Target, a putative DNA-binding ribbon-helix-helix protein from Alphaproteobacteria: MIRKHSVSLHGHRTSFSLEDAFYDELKSLAERNGKTLAQQIRIIDDTRRPEVNLSSAIRLAVLANMKDRLSQQGVA

Starting binder, a 116-residue nanobody: QLQLVESGGGLVQAGGSMRLSCAASGTGYVAAMGWHRQAPGKQRELVAKILGRRTDYDDSVKGRFTISRDNTKNTVYLQMNSLKVEDTAVYYCAAATISPLDFRYWGQGTQVTVSS

Predicted structure:
Amino acid sequence: MIRKHSVSLHGHRTSFSLEDAFYDELKSLAERNGKTLAQQIRIIDDTRRPEVNLSSAIRLAVLANMKDRLSQQGVA
Amino acid sequence: QLQLVESGGGLVQAGGSMRLSCAASGTGYVAAMGWHRQAPGKQRELVAKILGRRTDYDDSVKGRFTISRDNTKNTVYLQMNSLKVEDTAVYYCAAATISPLDFRYWGQGTQVTVSS
């Protein structure tokens, strides 16, 4: 299920759309980093390339997190 | 999975300016970037870091050094003005992925020497 969400970033209301599974992983990412959900989204928005919209940037960040976690678990 | 390549170091007179650059390459996501330095006989210390729009500086360099980042190139810069002999050190670029947000990737270092 894809859902629309709203968040305030730097004093501006912003929306994004995510599938529930990606939204759940975004929450887990924020928790791992000791950030609120809004703080984590702000980091992603501030570091994305201009041509990548926020929803896509969040999915890419979630993907990167999962790859980092897999690498940290090792294959040993 | 990240490689960090520093450039811009060298010899400069006290009071002078120098700009360091560091490009991150590879397949990893780069959330934070920054600079550390290590003077002879001293511990490596944070100089400046940038995460999104937030910058943090060591007190000894505030007002003299400026960190900036170009997200399109994954490149971080350190503009160093009003250099002092005490700024002489090897300067290391550092980067963090999206999780954890601590610095795990390091460049090889570039020497900055400030002569009086």

The site was mostly helical, with a few loop residues alongside. The binder's CDR2 set Leu51 against target Ile43, while its Arg53 lay against target His10 and formed a salt bridge with target Asp46. In CDR1, Tyr29 hydrogen-bonded to target Thr47 and rested on Ala61. Framework residues Asn71 and Thr72 met the target between Asp46 and Pro50, and CDR3 used Thr97, Ile98, Ser99 and Leu101 to cover the helices around target Asn33 and Asn65.

All structures and binding changes here came from computer predictions, and none was measured. Numbering runs sequentially along each chain, with no antibody scheme. Every change was made in the binder, on the best design so far, which I'll call the parent sequence.

The first variant combined Arg53Gly with Arg104Asp and was predicted to fall far behind the parent sequence. It could not be placed confidently on the target, so only the old contacts offered clues. Glycine removed the side chain that had paired with target Asp46, whereas binder Arg104 had only grazed target Gln72. I'd suspect the missing salt bridge, but this pair could not separate the two effects.

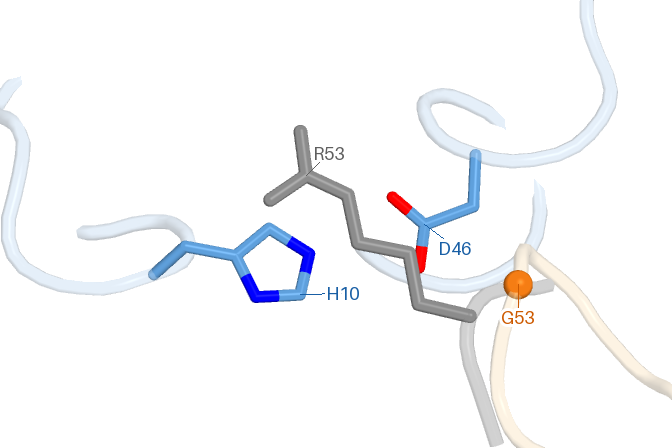
Arg53Gly overlaid on the parent pose, with the old side chain in gray, the new residue in orange, and target His10 and Asp46 in blue. Here and below, any dashes link polar atoms that lie close in one sampled model; only those that persist from model to model count as bonds in the text.

Predicted affinity for Ser99Leu was severely compromised. The serine in CDR3 had hydrogen-bonded to target Arg32, and the leucine variant had no reliable pose. Leucine is bulkier and has no hydroxyl, so it probably fitted poorly in this polar spot.

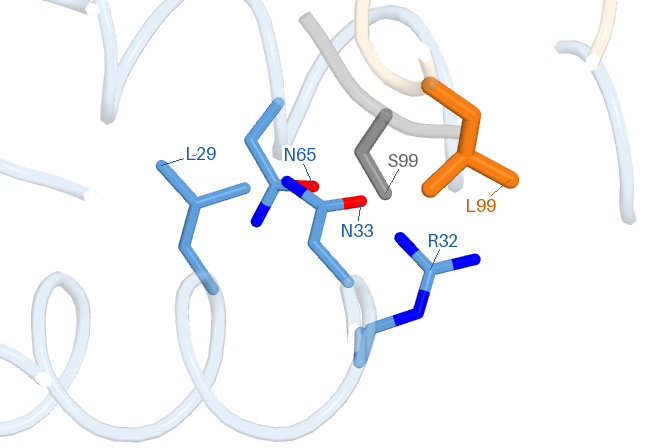
Ser99Leu overlaid on the parent pose, with target Leu29, Arg32, Asn33 and Asn65.

If I had to sum up the prediction for Arg53Gly plus Ala96Thr in a word, it'd be worse. The binder again gave up the arginine that met target His10 and Asp46, while its Ala96 had made no consistent contact. With the new binding mode uncertain, the threonine's contribution was unreadable.

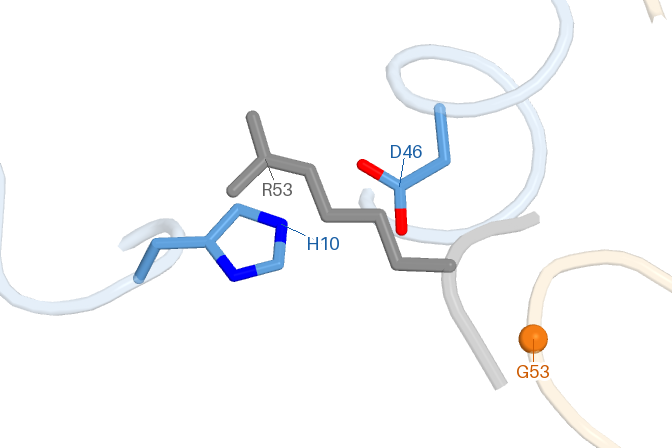
Arg53Gly beside target His10 and Asp46.

Binding was modelled for Leu101Phe, which hurt it badly. The CDR3 leucine had leaned on target Asn33, and no convincing pose emerged with phenylalanine. Both are hydrophobic, so the likely problem was shape: a broad, rigid ring may not fit where a smaller branched chain does.

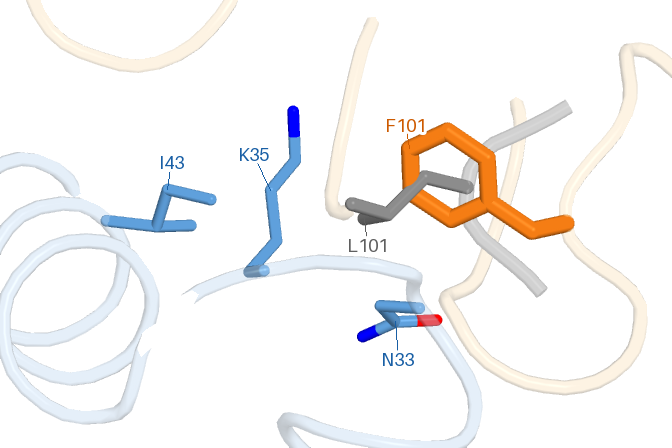
Leu101Phe overlaid on the parent pose, with target Asn33, Lys35 and Ile43.

Predicted binding after Thr55Pro improved, and this variant became the parent sequence. Neither residue at this CDR2 position touched the target consistently. The only new feature was binder Arg54 sitting near target Arg42, an unfavorable pairing of like charges, so the contacts did not explain the gain. Proline restricts the backbone and may have steadied the loop.

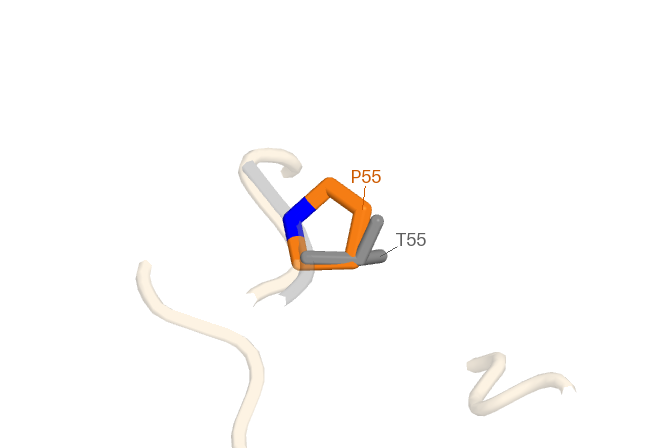
Thr55Pro, with no target residue near enough to draw.

Tyr29Asp underperformed the new parent sequence in the prediction. The tyrosine had hydrogen-bonded to target Thr47 and covered Ala61 and Ala64, whereas aspartate only rested against Thr47. The pose shifted, and although binder Ile98 and Ser99 found extra contacts, Asn71 and Thr97 lost their hydrogen bonds to the target. A short, charged side chain was probably poor cover for those nonpolar alanines.

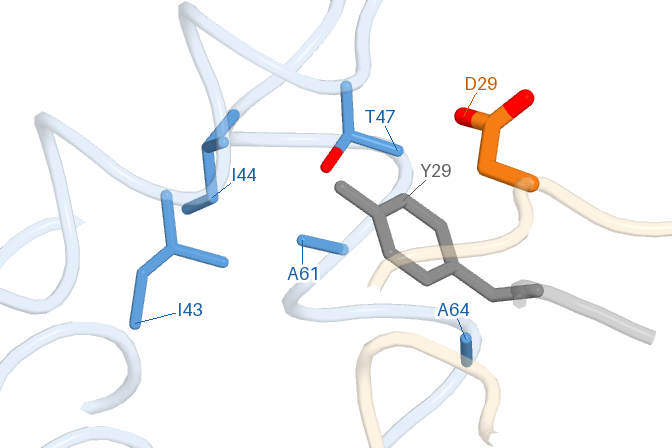
Tyr29Asp among target Ile43, Ile44, Thr47, Ala61 and Ala64.

For Val30Glu, computed affinity was heavily compromised. This CDR1 valine had only brushed target Thr47, so lost contacts hardly accounted for the drop. Glutamate may have brought a charge into a partly enclosed space, but there was no trustworthy pose to check.

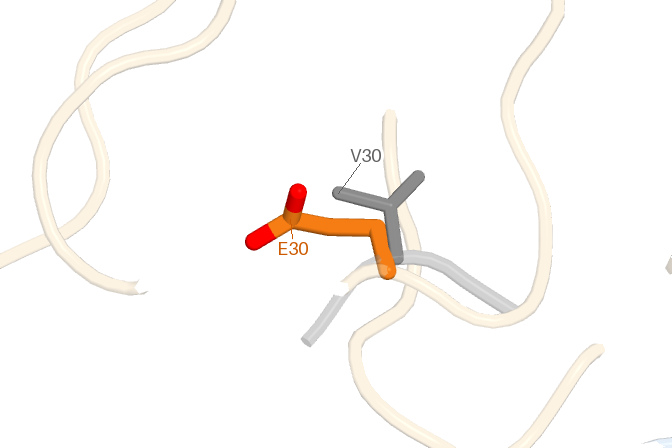
Val30Glu, with no target residue within drawing range.

My one-word summary of the prediction for Arg53Gly alone would be worse. The arginine had held target Asp46 through packing, a salt bridge and a backbone hydrogen bond, while glycine scarcely reached it. This isolated the change and supported the idea that pairing with that aspartate mattered.

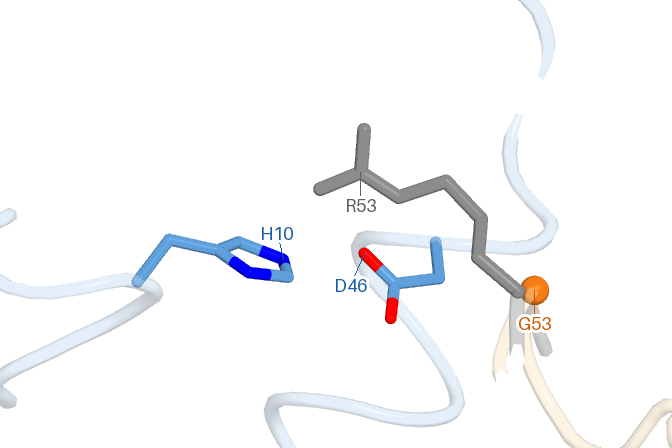
Arg53Gly with target His10 and Asp46.

When binding was computed for Arg53Trp, the change hurt it greatly. The binder no longer settled into a clear pose. Tryptophan offers plenty of packing surface but no positive charge for target Asp46, so bulk apparently could not stand in for arginine and may have added crowding.

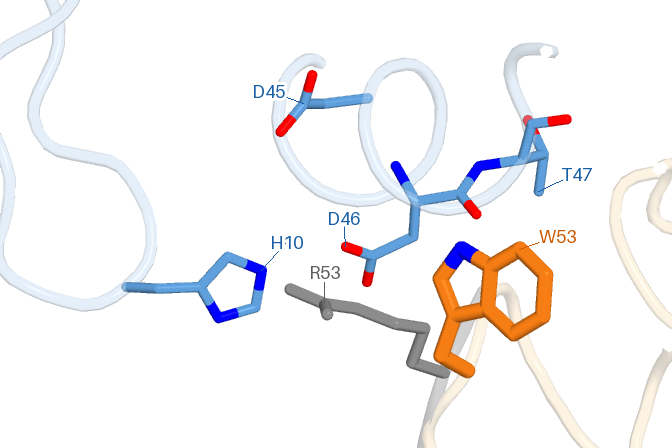
Arg53Trp overlaid on the parent pose, with target His10, Asp45, Asp46 and Thr47.

After Arg53Glu with Thr97Ser, predicted binding was sharply reduced. Glutamate would put a negative charge opposite target Asp46. Serine kept a hydroxyl like the one binder Thr97 had offered target Asp68, though without a dependable pose I couldn't tell whether that bond survived. Repulsion seemed the likelier cause, but neither change was tested alone.

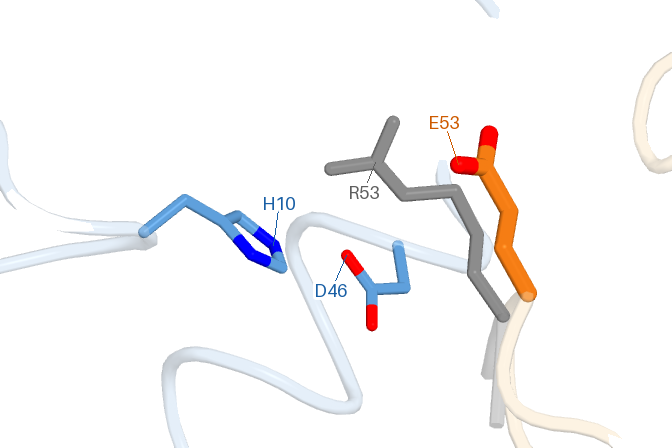
Arg53Glu overlaid on the parent pose, with target His10 and Asp46.

The pair Tyr29Phe and Arg53Asn was predicted to trail the parent sequence. Phenylalanine still lay against target Thr47 and Ala61, but lacked the tyrosine's hydrogen bond and its contact with target Ala64. Asparagine touched target Asp46 without the salt bridge or backbone hydrogen bond. Either set of losses could have contributed.

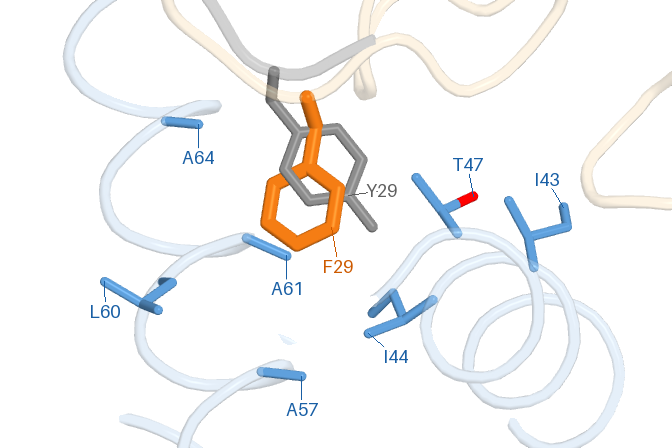
Tyr29Phe with nearby target residues including Ile44, Thr47, Ala61 and Ala64.

Expected affinity for Val30Tyr with Pro100Thr was compromised. Both positions stayed at the margin, with the tyrosine grazing target Thr47 and the threonine grazing target Asn33. Elsewhere, binder Ser99 gained contacts with target Asn65 and Asp68, but binder Tyr29 and Ile98 both left target Ala64, and Ile98 also left target Leu29. The new polar contacts may not have repaid the lost nonpolar packing.

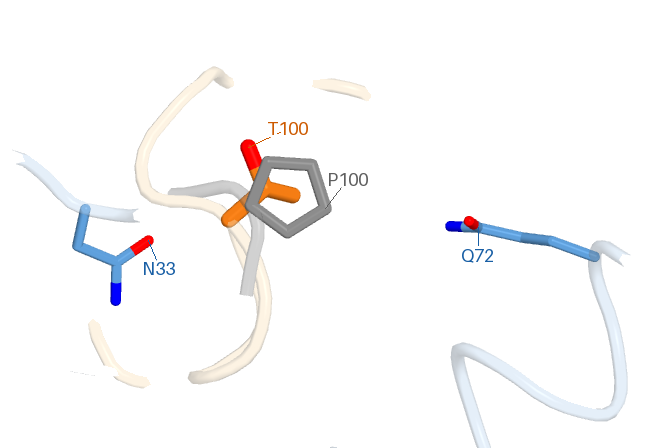
Pro100Thr near target Asn33 and Gln72.

In a word, the prediction for Arg54Glu plus Phe103Leu was better, and both changes were carried forward. Binder Arg54 had faced target Arg42, and glutamate turned that like-charge pairing into a salt bridge. Binder position 103 made no steady target contact before or after, while Tyr29 traded packing on target Ala64 for Thr47. The charge reversal was the natural explanation, although the leucine could have helped indirectly.

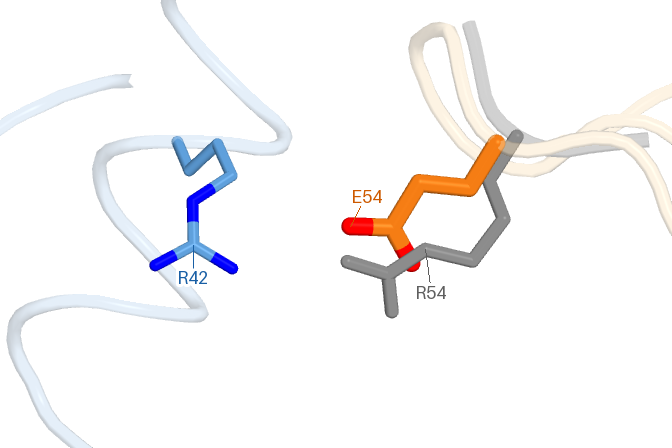
Arg54Glu opposite target Arg42.

Binding was modelled for Val30Lys with Leu101Tyr, and the pair hurt it severely. The leucine had nestled against target Asn33 and Lys35, and the valine had just reached target Thr47. No firm pose remained. The result echoed the earlier trouble with a charge at binder position 30 and a ring at 101, without showing which mattered more.

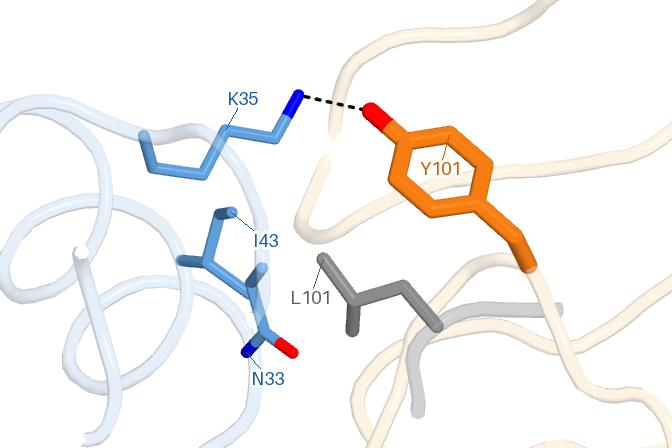
Leu101Tyr with target Asn33, Lys35 and Ile43.

Binding after Tyr29Phe with Pro100Asn was predicted to improve, so both joined the parent sequence. The tyrosine had by then been hydrogen-bonding to the backbone of target Ile44. Phenylalanine gave up that bond and the contact with target Thr47 but stayed against Ile44 and Ala61, while the asparagine only skimmed target Asn33. Binder Arg69 gained packing on target Thr47, binder Ile98 reached target Ala61, and binder Ser99 switched its hydrogen bond from target Asn65 to Asp68. The tyrosine hydroxyl therefore looked dispensable here. Still, Tyr29Phe had also appeared in a losing pair, and I couldn't credit it alone.

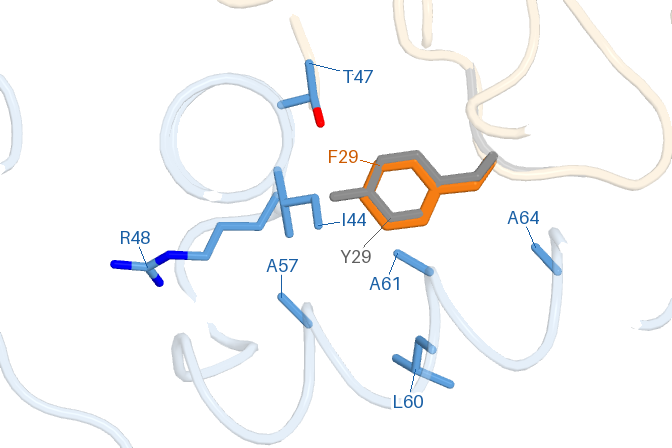
Tyr29Phe with surrounding target residues including Ile44, Thr47, Leu60 and Ala61.

Gly52Leu with Thr97Asn fell far short of that parent sequence in the prediction. The asparagine preserved the hydrogen bond to target Asp68. Leucine pressed against target Arg42 and Ile43 where glycine had made only glancing contacts, and binder Phe29 gained target Ala57 and Leu60. However, binder Arg53 lost its backbone hydrogen bond to target Asp46, and binder Arg69 and Asn71 lost their packing on target Thr47. My reading was that the leucine wedged apart a close-fitting region.

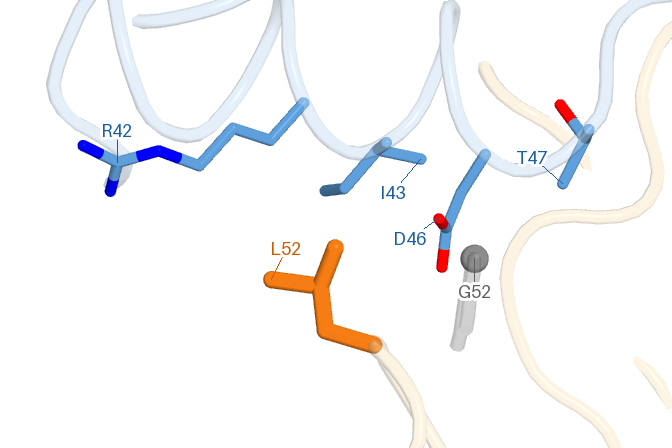
Gly52Leu with target Arg42, Ile43, Asp46 and Thr47.

Modelled affinity for Ala31Trp with Leu101Gln was badly compromised. Tryptophan lay against target Gln40 and Ile43, where alanine had hardly reached the surface. Glutamine hydrogen-bonded to the backbone of target Asn33 but dropped the contact with Lys35. Binder Ile98 gained target Leu29, binder Phe29 moved from target Ile44 to Thr47, and binder Arg69 lost that threonine. The large ring may have displaced its neighbors, though these exchanges did not clearly explain so large a drop.

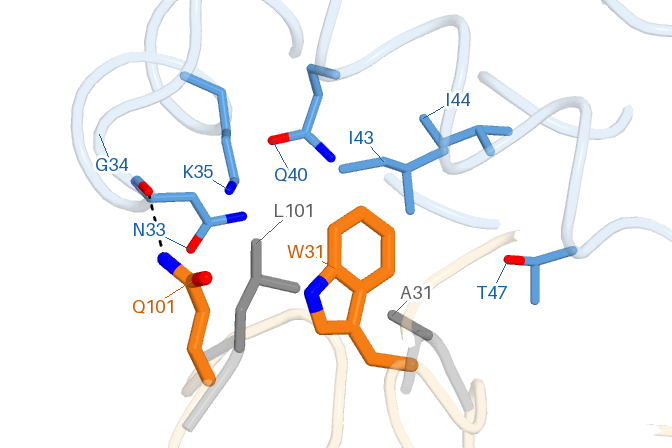
Leu101Gln and Ala31Trp with target residues including Asn33, Lys35, Gln40 and Ile43.

Given one word for Leu101Glu, I'd call its predicted binding worse. Glutamate formed a salt bridge with target Lys35 in place of leucine's packing against Asn33 and Lys35. A charged group must shed water to pair up, so the bridge was plausibly worth less than the packing it replaced.

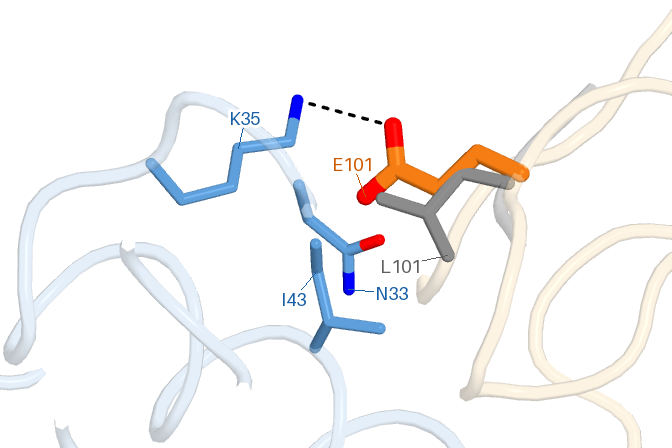
Leu101Glu beside target Asn33, Lys35 and Ile43.

Binding was computed for Leu101Asp with Arg104Lys, which together hurt it greatly. Aspartate also bridged to target Lys35 and lost the leucine's packing, while the new lysine grazed target Gln72 just as arginine had. The shorter acid may have filled the space even less well than glutamate, though the second change could have contributed.

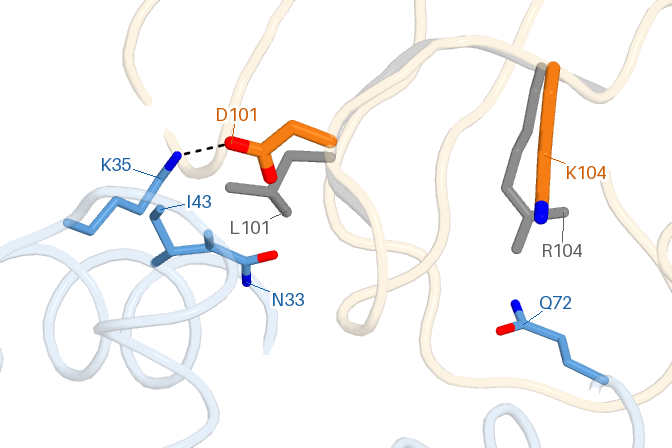
Leu101Asp and Arg104Lys with target Asn33, Lys35, Ile43 and Gln72.

The best design overall carried Tyr29Phe, Arg54Glu, Thr55Pro, Pro100Asn and Phe103Leu: QLQLVESGGGLVQAGGSMRLSCAASGTGFVAAMGWHRQAPGKQRELVAKILGREPDYDDSVKGRFTISRDNTKNTVYLQMNSLKVEDTAVYYCAAATISNLDLRYWGQGTQVTVSS

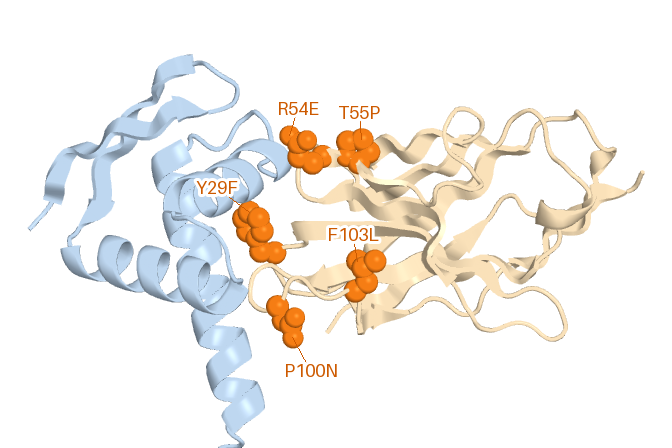
The final complex, with the target in pale blue, the binder in pale orange, and side chains that differ from the start as orange spheres.

Its predicted binding was far better than that of the starting nanobody, with moderate confidence in the modelled interface.

For this target, the predictions favored arginine at binder position 53 to meet target Asp46 and His10, an aromatic ring at 29 over target Ile44 and Ala61, and leucine at 101 against target Asn33 and Lys35. The small hydroxyl-bearing residues Thr97 and Ser99 suited target Asp68. Binder Leu51, Ile98 and the framework residues Arg69, Asn71 and Thr72 completed the interface but were never varied. Proline at binder position 55 was the only gain traced to a single change. Glutamate at 54 was favored as part of a pair, although in the final model it sat near the like-charged target Asp46 without its bridge to Arg42.

The predictions argued against replacing binder Arg53, putting a ring or an acid at 101, adding charge at 29 or 30, or placing leucine at 99. Bulk at 31 and 52 also looked risky, on the evidence of paired changes. On the whole, they favored keeping the existing close fit over adding a contact that disturbed it.